The target was the C-terminal domain-containing protein of a DnaJ-type chaperone from an unclassified Gemmatimonadota bacterium. Its site was a patch of strands and loops, where arginines and lysines surrounded a few greasy side chains and exposed backbone.

Target sequence: MDIHCTVPINIAQAVFGTRLKVRTLDGRRMVLKIPPGTSPGQKFRIRAQGVEKNGTRGDQLVEVTVSVPERLSPEQEELFKQFADRAGLKY

Starting binder, a helical miniprotein of 86 residues: SKSLEDLFYEVEELLYDKGMNLEVMKKALEVVKEWPGADPEKVKKMERLLKEVEALSPSDRRKIAKLADEFEDVWIDVRDDFLDSQ

Folding the sequences together gives this model.
């Protein structure tokens, strides 16, 4: 019926949104829109790209994960701290 | 002749390979107009966006990119409507 896959996006893509190029079961290439403000674990549906069973066809569900940088340069760290301070994010 | 579904997937392949450029916009609108079930307001929006792009100089790349992004958003909505209707 439905099929599931997981695609990683980075924090900028999660915040600003992005368009993902995904492959379906039939090998088709399709573009999936990821909206701004997407959280880890959110699922997005590509209609009618799942498994056909008993005359019905499910969807392809794309779950996004969000990758954070493992290491920041000193400049990147300072910029991110400034963002966090202004956004009220505790660290 | 090709089915309407085949035509929708052809637009997706072009979009994937080339992005939403003027050629792909024209093809996408042509395909959507072949579908009687398309939301007429969405079709009108695609027509307006295409006409705006056609009126710009090719050197107006930032403006063209913005209009192309809007066109692509509508295309995705219409594509999903079509796939849901099948």
């Amino acid at each position: 019926m439905d099929i599931h896959c997981t695609v990683p996006i980075n924090i900028a893509q999660a915040v600003f949104g992005t368009r993902l190029k995904v492959r379906t079961l039939d090998g088709r290439r399709m573009v999936l829109k990821i909206p701004p403000g997407t959280s880890p674990g959110q699922k997005f549906r590509i209609r009618a790209q799942g498994v056909e069973k008993n005359g019905t066809r499910g969807d392809q569900l794309v779950e996004v994960t969000v990758s954070v940088p493992e290491r920041l340069s000193p400049e990147q760290e300072e910029l991110f701290k400034q963002f966090a301070d202004r956004a009220g994010l505790k660290y | 002749s090709k089915s309407l579904e085949d035509l929708f997937y052809e637009v997706e392949e072009l979009l994937y390979d080339k992005g939403m450029n003027l050629e792909v916009m024209k093809k996408a609108l042509e395909v959507v107009k072949e579908w009687p079930g398309a939301d007429p307001e969405k079709v009108k929006k695609m027509e307006r966006l295409l006409k705006e792009v056609e009126a710009l100089s090719p050197s107006d790349r930032r403006k063209i990119a913005k209009l192309a992004d809007e066109f692509e958003d509508v295309w995705i909505d219409v594509r999903d409507d079509f796939l849901d209707s099948q």

All structures and outcomes here came from prediction, not measurement, and real binding may differ. Each round altered the template, the best design so far, and swaps were discarded unless they improved on it. The binder faced the target with helices 1 and 4.

The first round changed leucine 83 to alanine, in helix 4, where the leucine grazed target Met30 and Arg47. Predicted affinity was neither raised nor lowered. Ala83 rested against Arg47, while binder Tyr9 lost contact with Met30. The leucine had apparently contributed little in this pose.

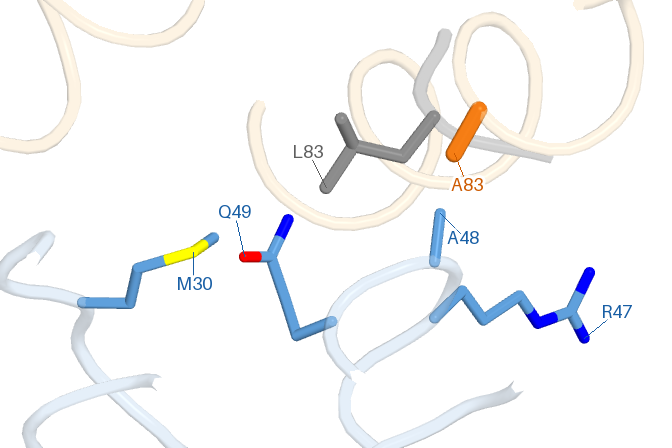
Leucine 83 to alanine near target Met30 and Arg47, with the old side chain gray, the new one orange and target residues blue. Throughout, dashed lines are the polar contacts of just the one model drawn; the description keeps to bonds found in a majority of the models.

Next came tyrosine 16 to proline, in helix 1, where the ring lay against target Lys21 and Arg29. The predicted consequence was weakened binding, and no reliable pose emerged. Losing the ring probably mattered, and proline, which lacks a backbone NH, may also have disturbed the helix.

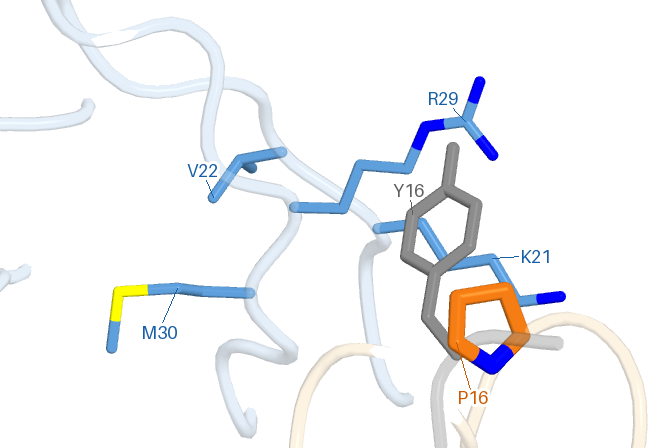
Tyrosine 16 to proline near target Lys21 and Arg29.

Round three changed arginine 79 to phenylalanine. This helix 4 arginine leaned on target Met30 and hydrogen-bonded to the backbone of Val31. The swap seemed to hurt predicted binding, leaving the binder's placement uncertain. Phenylalanine can pack against methionine, but its ring cannot supply that hydrogen bond.

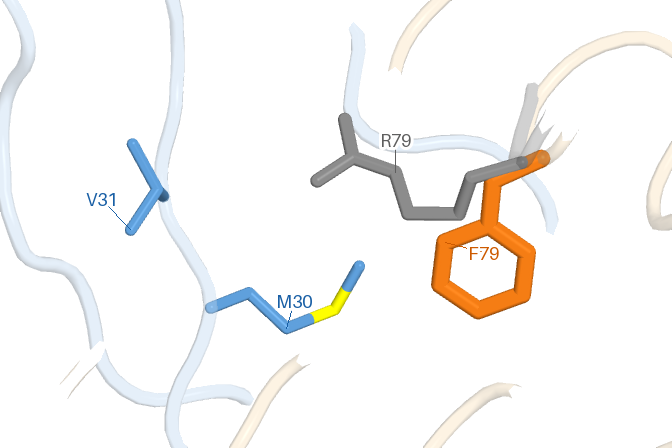
Arginine 79 to phenylalanine near target Met30 and Val31.

Round four paired tyrosine 9 to methionine with arginine 79 to methionine. Tyr9, in helix 1, touched target Arg28 and Met30 and hydrogen-bonded to Gln49, while Arg79 reached Met30 and Val31. Judged against the template, the modelled hold was looser, with no trustworthy pose. Both swaps removed hydrogen-bonding groups, though their shares of the loss could not be separated.

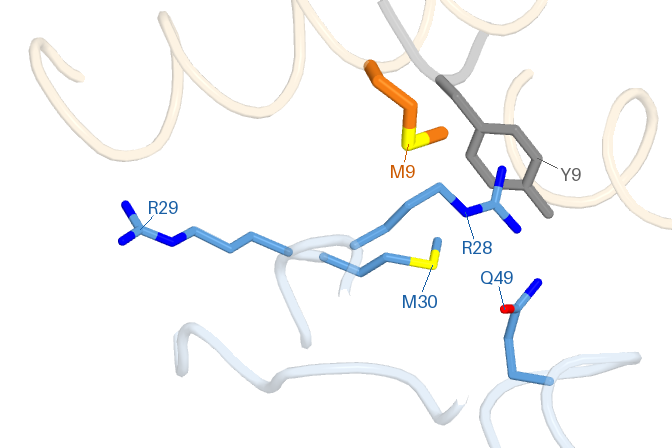
Tyrosine 9 to methionine near target Arg28, Met30 and Gln49.

After tyrosine 16 to glutamine, replacing the ring beside target Lys21 and Arg29, the binder showed a loss in predicted affinity. Its position was again unresolved. Glutamine suits a helix, so this result and the proline one together suggested that the ring itself mattered, perhaps as a broad surface for long basic side chains.

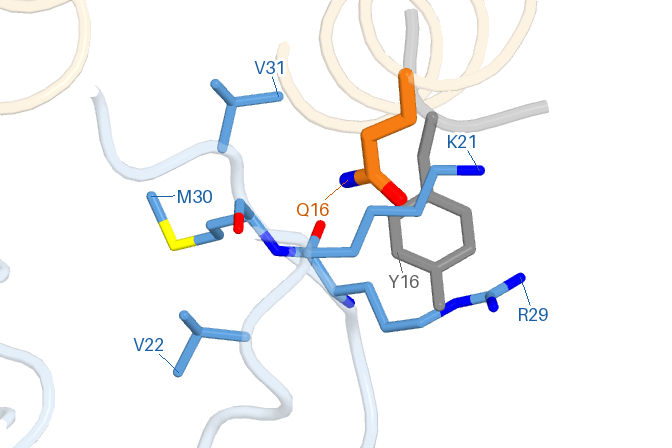
Tyrosine 16 to glutamine near target Lys21 and Arg29.

Round six changed aspartate 69 to alanine, in helix 4. The aspartate met target Arg19 through a salt bridge and a backbone hydrogen bond. Computed affinity stayed about level. The backbone bond survived, and the bridge was probably dispensable because binder Glu72 and Asp73 also paired with Arg19.

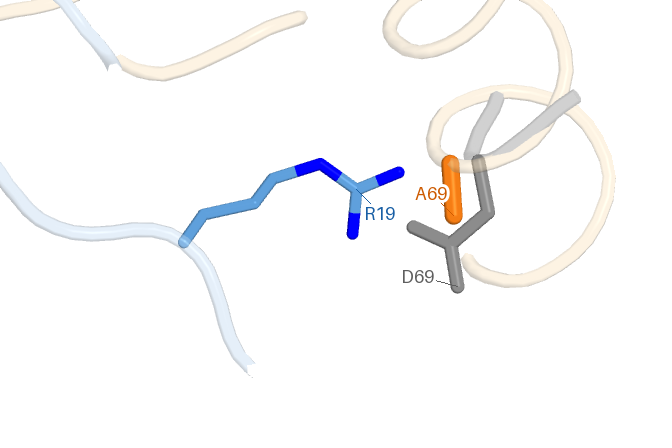
Aspartate 69 to alanine near target Arg19.

The following swap was glutamate 13 to threonine, at a helix 1 residue hydrogen-bonded to the backbone of target Arg29. Predicted binding was preserved. Thr13 only brushed Arg29, suggesting that the bond had been worth little.

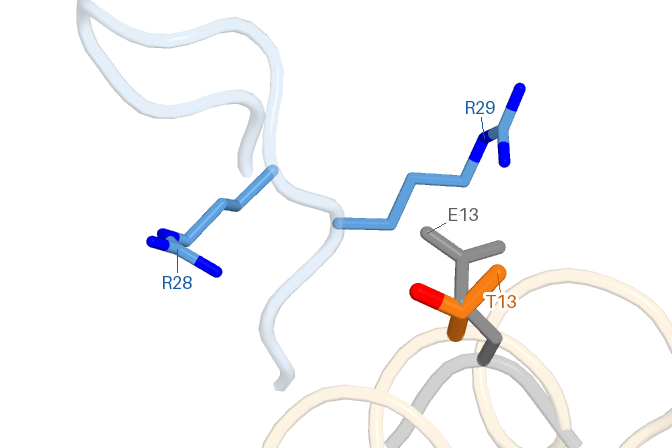
Glutamate 13 to threonine near target Arg28 and Arg29.

Round eight combined glutamate 12 to serine with glutamate 13 to glycine. These neighbors hydrogen-bonded to the backbone of target Val31 and Arg29, respectively. The pair seemed to harm predicted binding and gave no dependable pose. Since position 13 had tolerated threonine, the loss of Glu12 was one plausible cause, and glycine's tendency to loosen helices another.

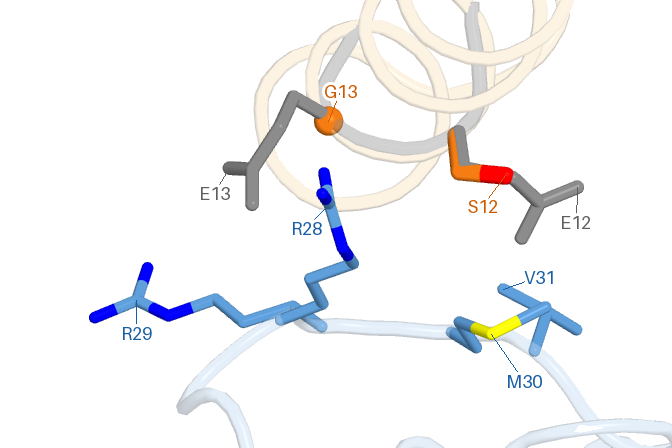
Glutamate 12 to serine and glutamate 13 to glycine near target Arg29 and Val31.

Round nine changed aspartate 69 to tyrosine and isoleucine 76 to glutamate, both in helix 4. Asp69 paired with target Arg19, and Ile76 lightly touched Arg19 and Lys33. The modelled hold was far firmer, and this variant became the template.

The binder shifted on the target. Both new residues packed against target Lys33, and Tyr69 also made a backbone hydrogen bond to it. Binder Asp6 gained a salt bridge to target Arg28, and Tyr9 reached Arg29 while giving up its bond to Gln49. Binder Tyr16 and Asp17 left Arg29, and Glu5 approached the like-charged target Asp26. A ring and an acid plausibly suited lysine's long stem and positive tip, but neither swap could be credited alone.

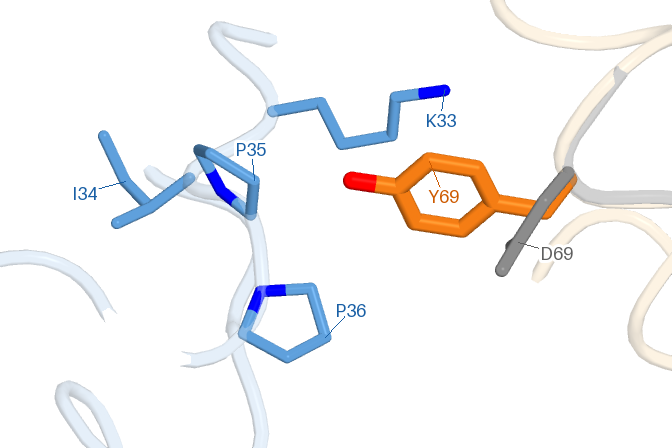
Aspartate 69 to tyrosine near target Lys33, Pro35 and Pro36.

Round ten made two helix 4 swaps, glutamate 72 to glutamine and aspartate 81 to glutamate. Glu72 formed a salt bridge with target Arg19 and touched Lys33, while Asp81 paired with Arg47. Predicted affinity fell steeply, and no convincing pose remained. Neutralizing Glu72 may have been costly, although lengthening Asp81 could also have spoiled its pairing.

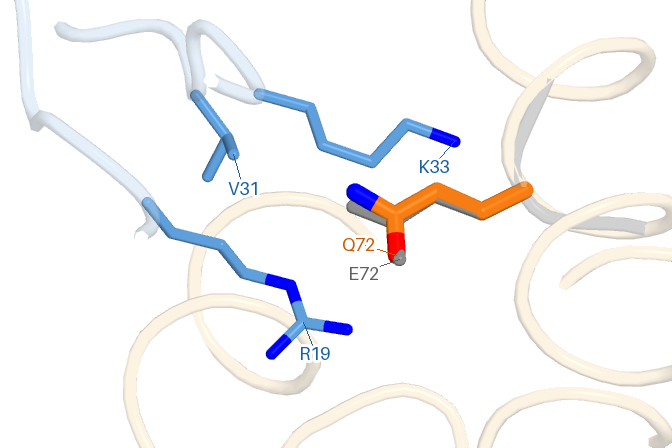
Glutamate 72 to glutamine near target Arg19 and Lys33.

Next was aspartate 6 to tryptophan, at the helix 1 partner of target Arg28. Relative to the template, computed affinity was greatly lowered, and the binder could not be placed with confidence. A bulky neutral ring was apparently no substitute for the salt bridge.

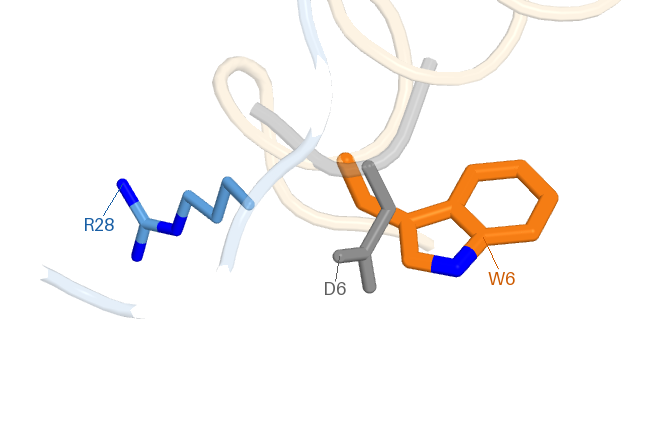
Aspartate 6 to tryptophan near target Arg28.

Round twelve joined leucine 15 to valine with tyrosine 69 to phenylalanine. Leu15, in helix 1, rested on target Arg19 and Val31, and Tyr69 on Lys33. The result was weaker predicted binding. Val15 no longer reached Val31. Phe69 kept the Lys33 contacts and added target Pro35 and Pro36, and binder Tyr16 met Arg19. The shortened residue 15 was the likelier cause, though the missing hydroxyl at 69 could not be excluded.

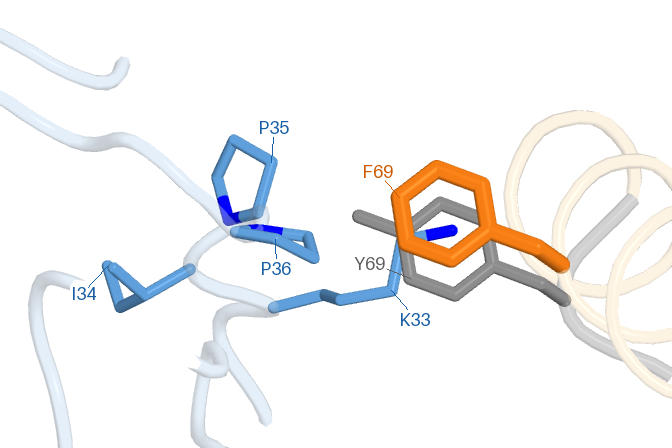
Tyrosine 69 to phenylalanine near target Lys33, Pro35 and Pro36.

Round thirteen changed glutamate 12 to arginine and aspartate 73 to glutamate. Glu12 bonded to the backbone of target Val31, and Asp73, in helix 4, formed a salt bridge with Lys33. Together the swaps seemed to hurt badly in the prediction, which offered no reliable pose. Reversing a charge against so basic a surface was a likely problem, but the longer acid at 73 might have contributed.

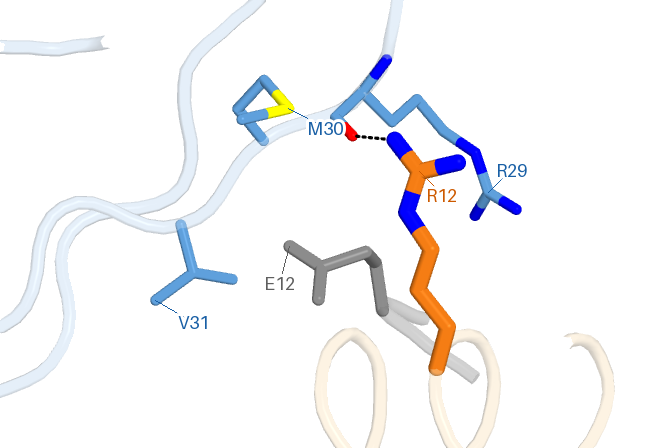
Glutamate 12 to arginine near target Arg29, Met30 and Val31.

Glutamate 12 to aspartate then altered the same partner of the target Val31 backbone. The modelled hold was firmer, and the swap entered the template. Asp12 kept the hydrogen bond and also packed against Val31. Binder Tyr16 gained contact with target Arg19, although Asp80 lost a salt bridge to Arg47. The shorter acid perhaps let the helix sit more snugly against the strand.

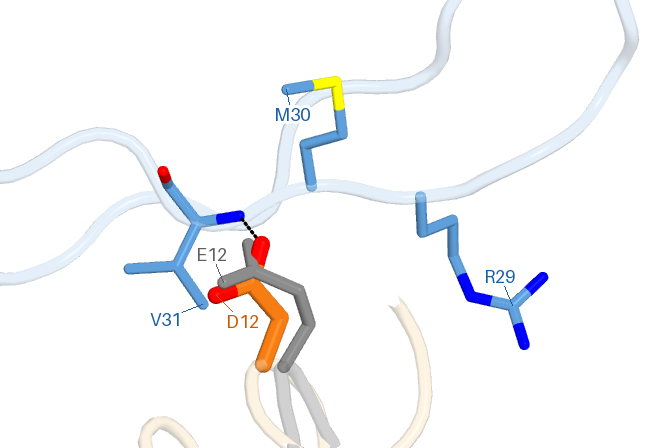
Glutamate 12 to aspartate near target Met30 and Val31.

After aspartate 6 to glutamine, at the salt bridge with target Arg28, the binder showed a drop in expected affinity. Gln6 made no lasting contact, and binder Tyr9 slipped off target Arg29. With both neutral replacements losing ground, the negative charge appeared to be what counted.

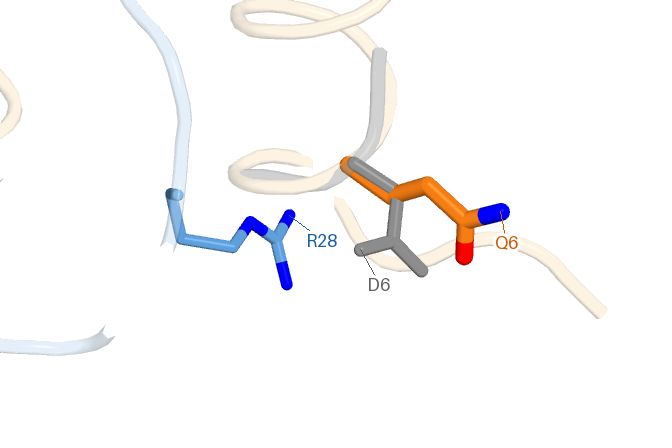
Aspartate 6 to glutamine near target Arg28.

Round sixteen changed glutamate 76 to phenylalanine, where the acid now hydrogen-bonded to the backbone of target Lys33. Predicted affinity was sharply lowered. Phe76 packed on Val31 and Lys33, and binder Asp84 touched target Arg47. However, binder Leu15, Tyr16 and Asp77 lost contacts with target Val31, Arg19 and Arg47, respectively. The ring probably left a backbone group unpartnered and crowded the interface.

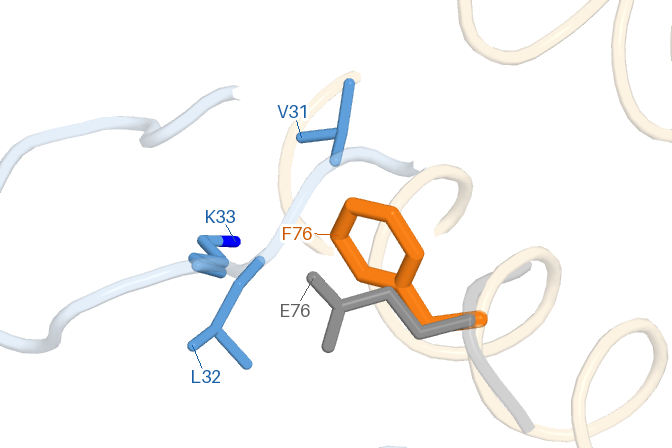
Glutamate 76 to phenylalanine near target Val31 and Lys33.

Leucine 83 to phenylalanine altered a residue that by now packed against target Met30. The consequence was strengthened predicted binding, and the swap was kept. Phe83 stayed on Met30. Binder Tyr9 gained a hydrogen bond to target Asp26, Asp80 one to the Arg47 backbone, and Asp84 a salt bridge to Arg47. Aromatic rings pair well with methionine, and this one may have settled its surroundings in a way the smaller leucine and alanine did not.

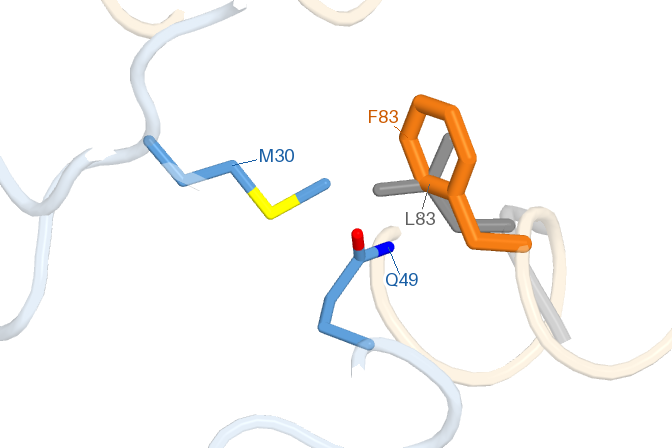
Leucine 83 to phenylalanine near target Met30 and Gln49.

Round eighteen changed aspartate 80 to tyrosine. This helix 4 acid touched target Arg47 and hydrogen-bonded to its backbone. The swap seemed to hurt predicted binding severely. Tyr80 bonded instead to the backbone of target Arg45 and packed on Ile46 and Arg47, while binder Glu76 gained packing on Lys33. Binder Asp77 lost its backbone bond to Arg47, and Asp84 left target Ala48. The large ring probably disturbed the acids gathered at this loop.

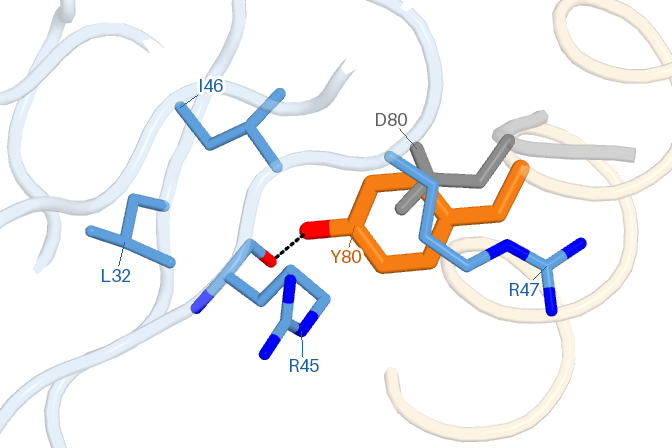
Aspartate 80 to tyrosine near target Arg45, Ile46 and Arg47.

Round nineteen changed leucine 15 to methionine, against target Arg19 and Val31. Judged against the template, the modelled hold was looser. Met15 kept both contacts and binder Glu72 gained packing on Arg19, so the contacts did not explain the loss.

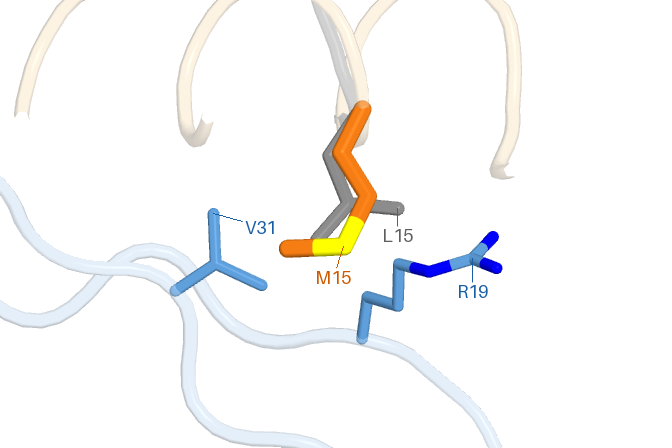
Leucine 15 to methionine near target Arg19 and Val31.

The best design was therefore the template from round seventeen, carrying Asp12, Tyr69, Glu76 and Phe83. It had a confidently modelled interface and far better predicted binding than the start.

Final sequence: SKSLEDLFYEVDELLYDKGMNLEVMKKALEVVKEWPGADPEKVKKMERLLKEVEALSPSDRRKIAKLAYEFEDVWEDVRDDFFDSQ

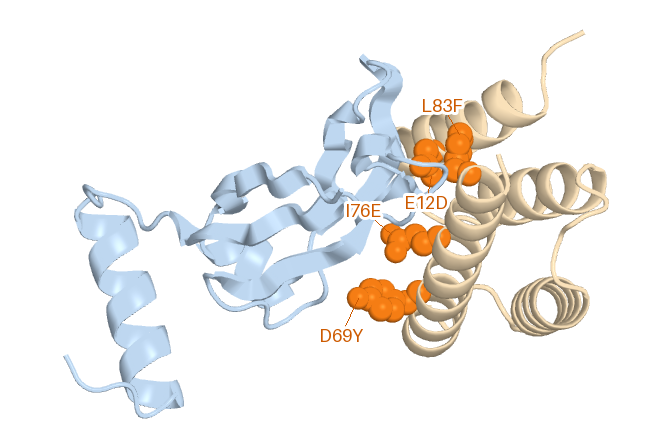
The final complex, with the target pale blue, the binder pale orange and side chains differing from the start shown as orange spheres.

Overall, the predictions favored a binder that met the target's basic residues with acids. Binder Asp6 paired with target Arg28, Glu72 with Arg19, and Asp73 with Lys33, while Asp77, Asp80, Asp81 and Asp84 gathered around Arg47. Single swaps supported Asp6 and Asp80 most directly. The target's strand backbone called for hydrogen-bonding partners: binder Asp12 and Arg79 at Val31, and Glu76 at Lys33.

Packing was favored at particular places, with binder Tyr9 and Phe83 on target Met30, Leu15 and Tyr16 around Val31 and Arg19, and Tyr69 along Lys33. Position 13 tolerated threonine in the starting pose. The predictions argued against removing the ring at 16, replacing the leucine at 15, neutralizing position 6, or putting aromatic bulk at 76, 79 or 80, where polar side chains engaged the target's backbone.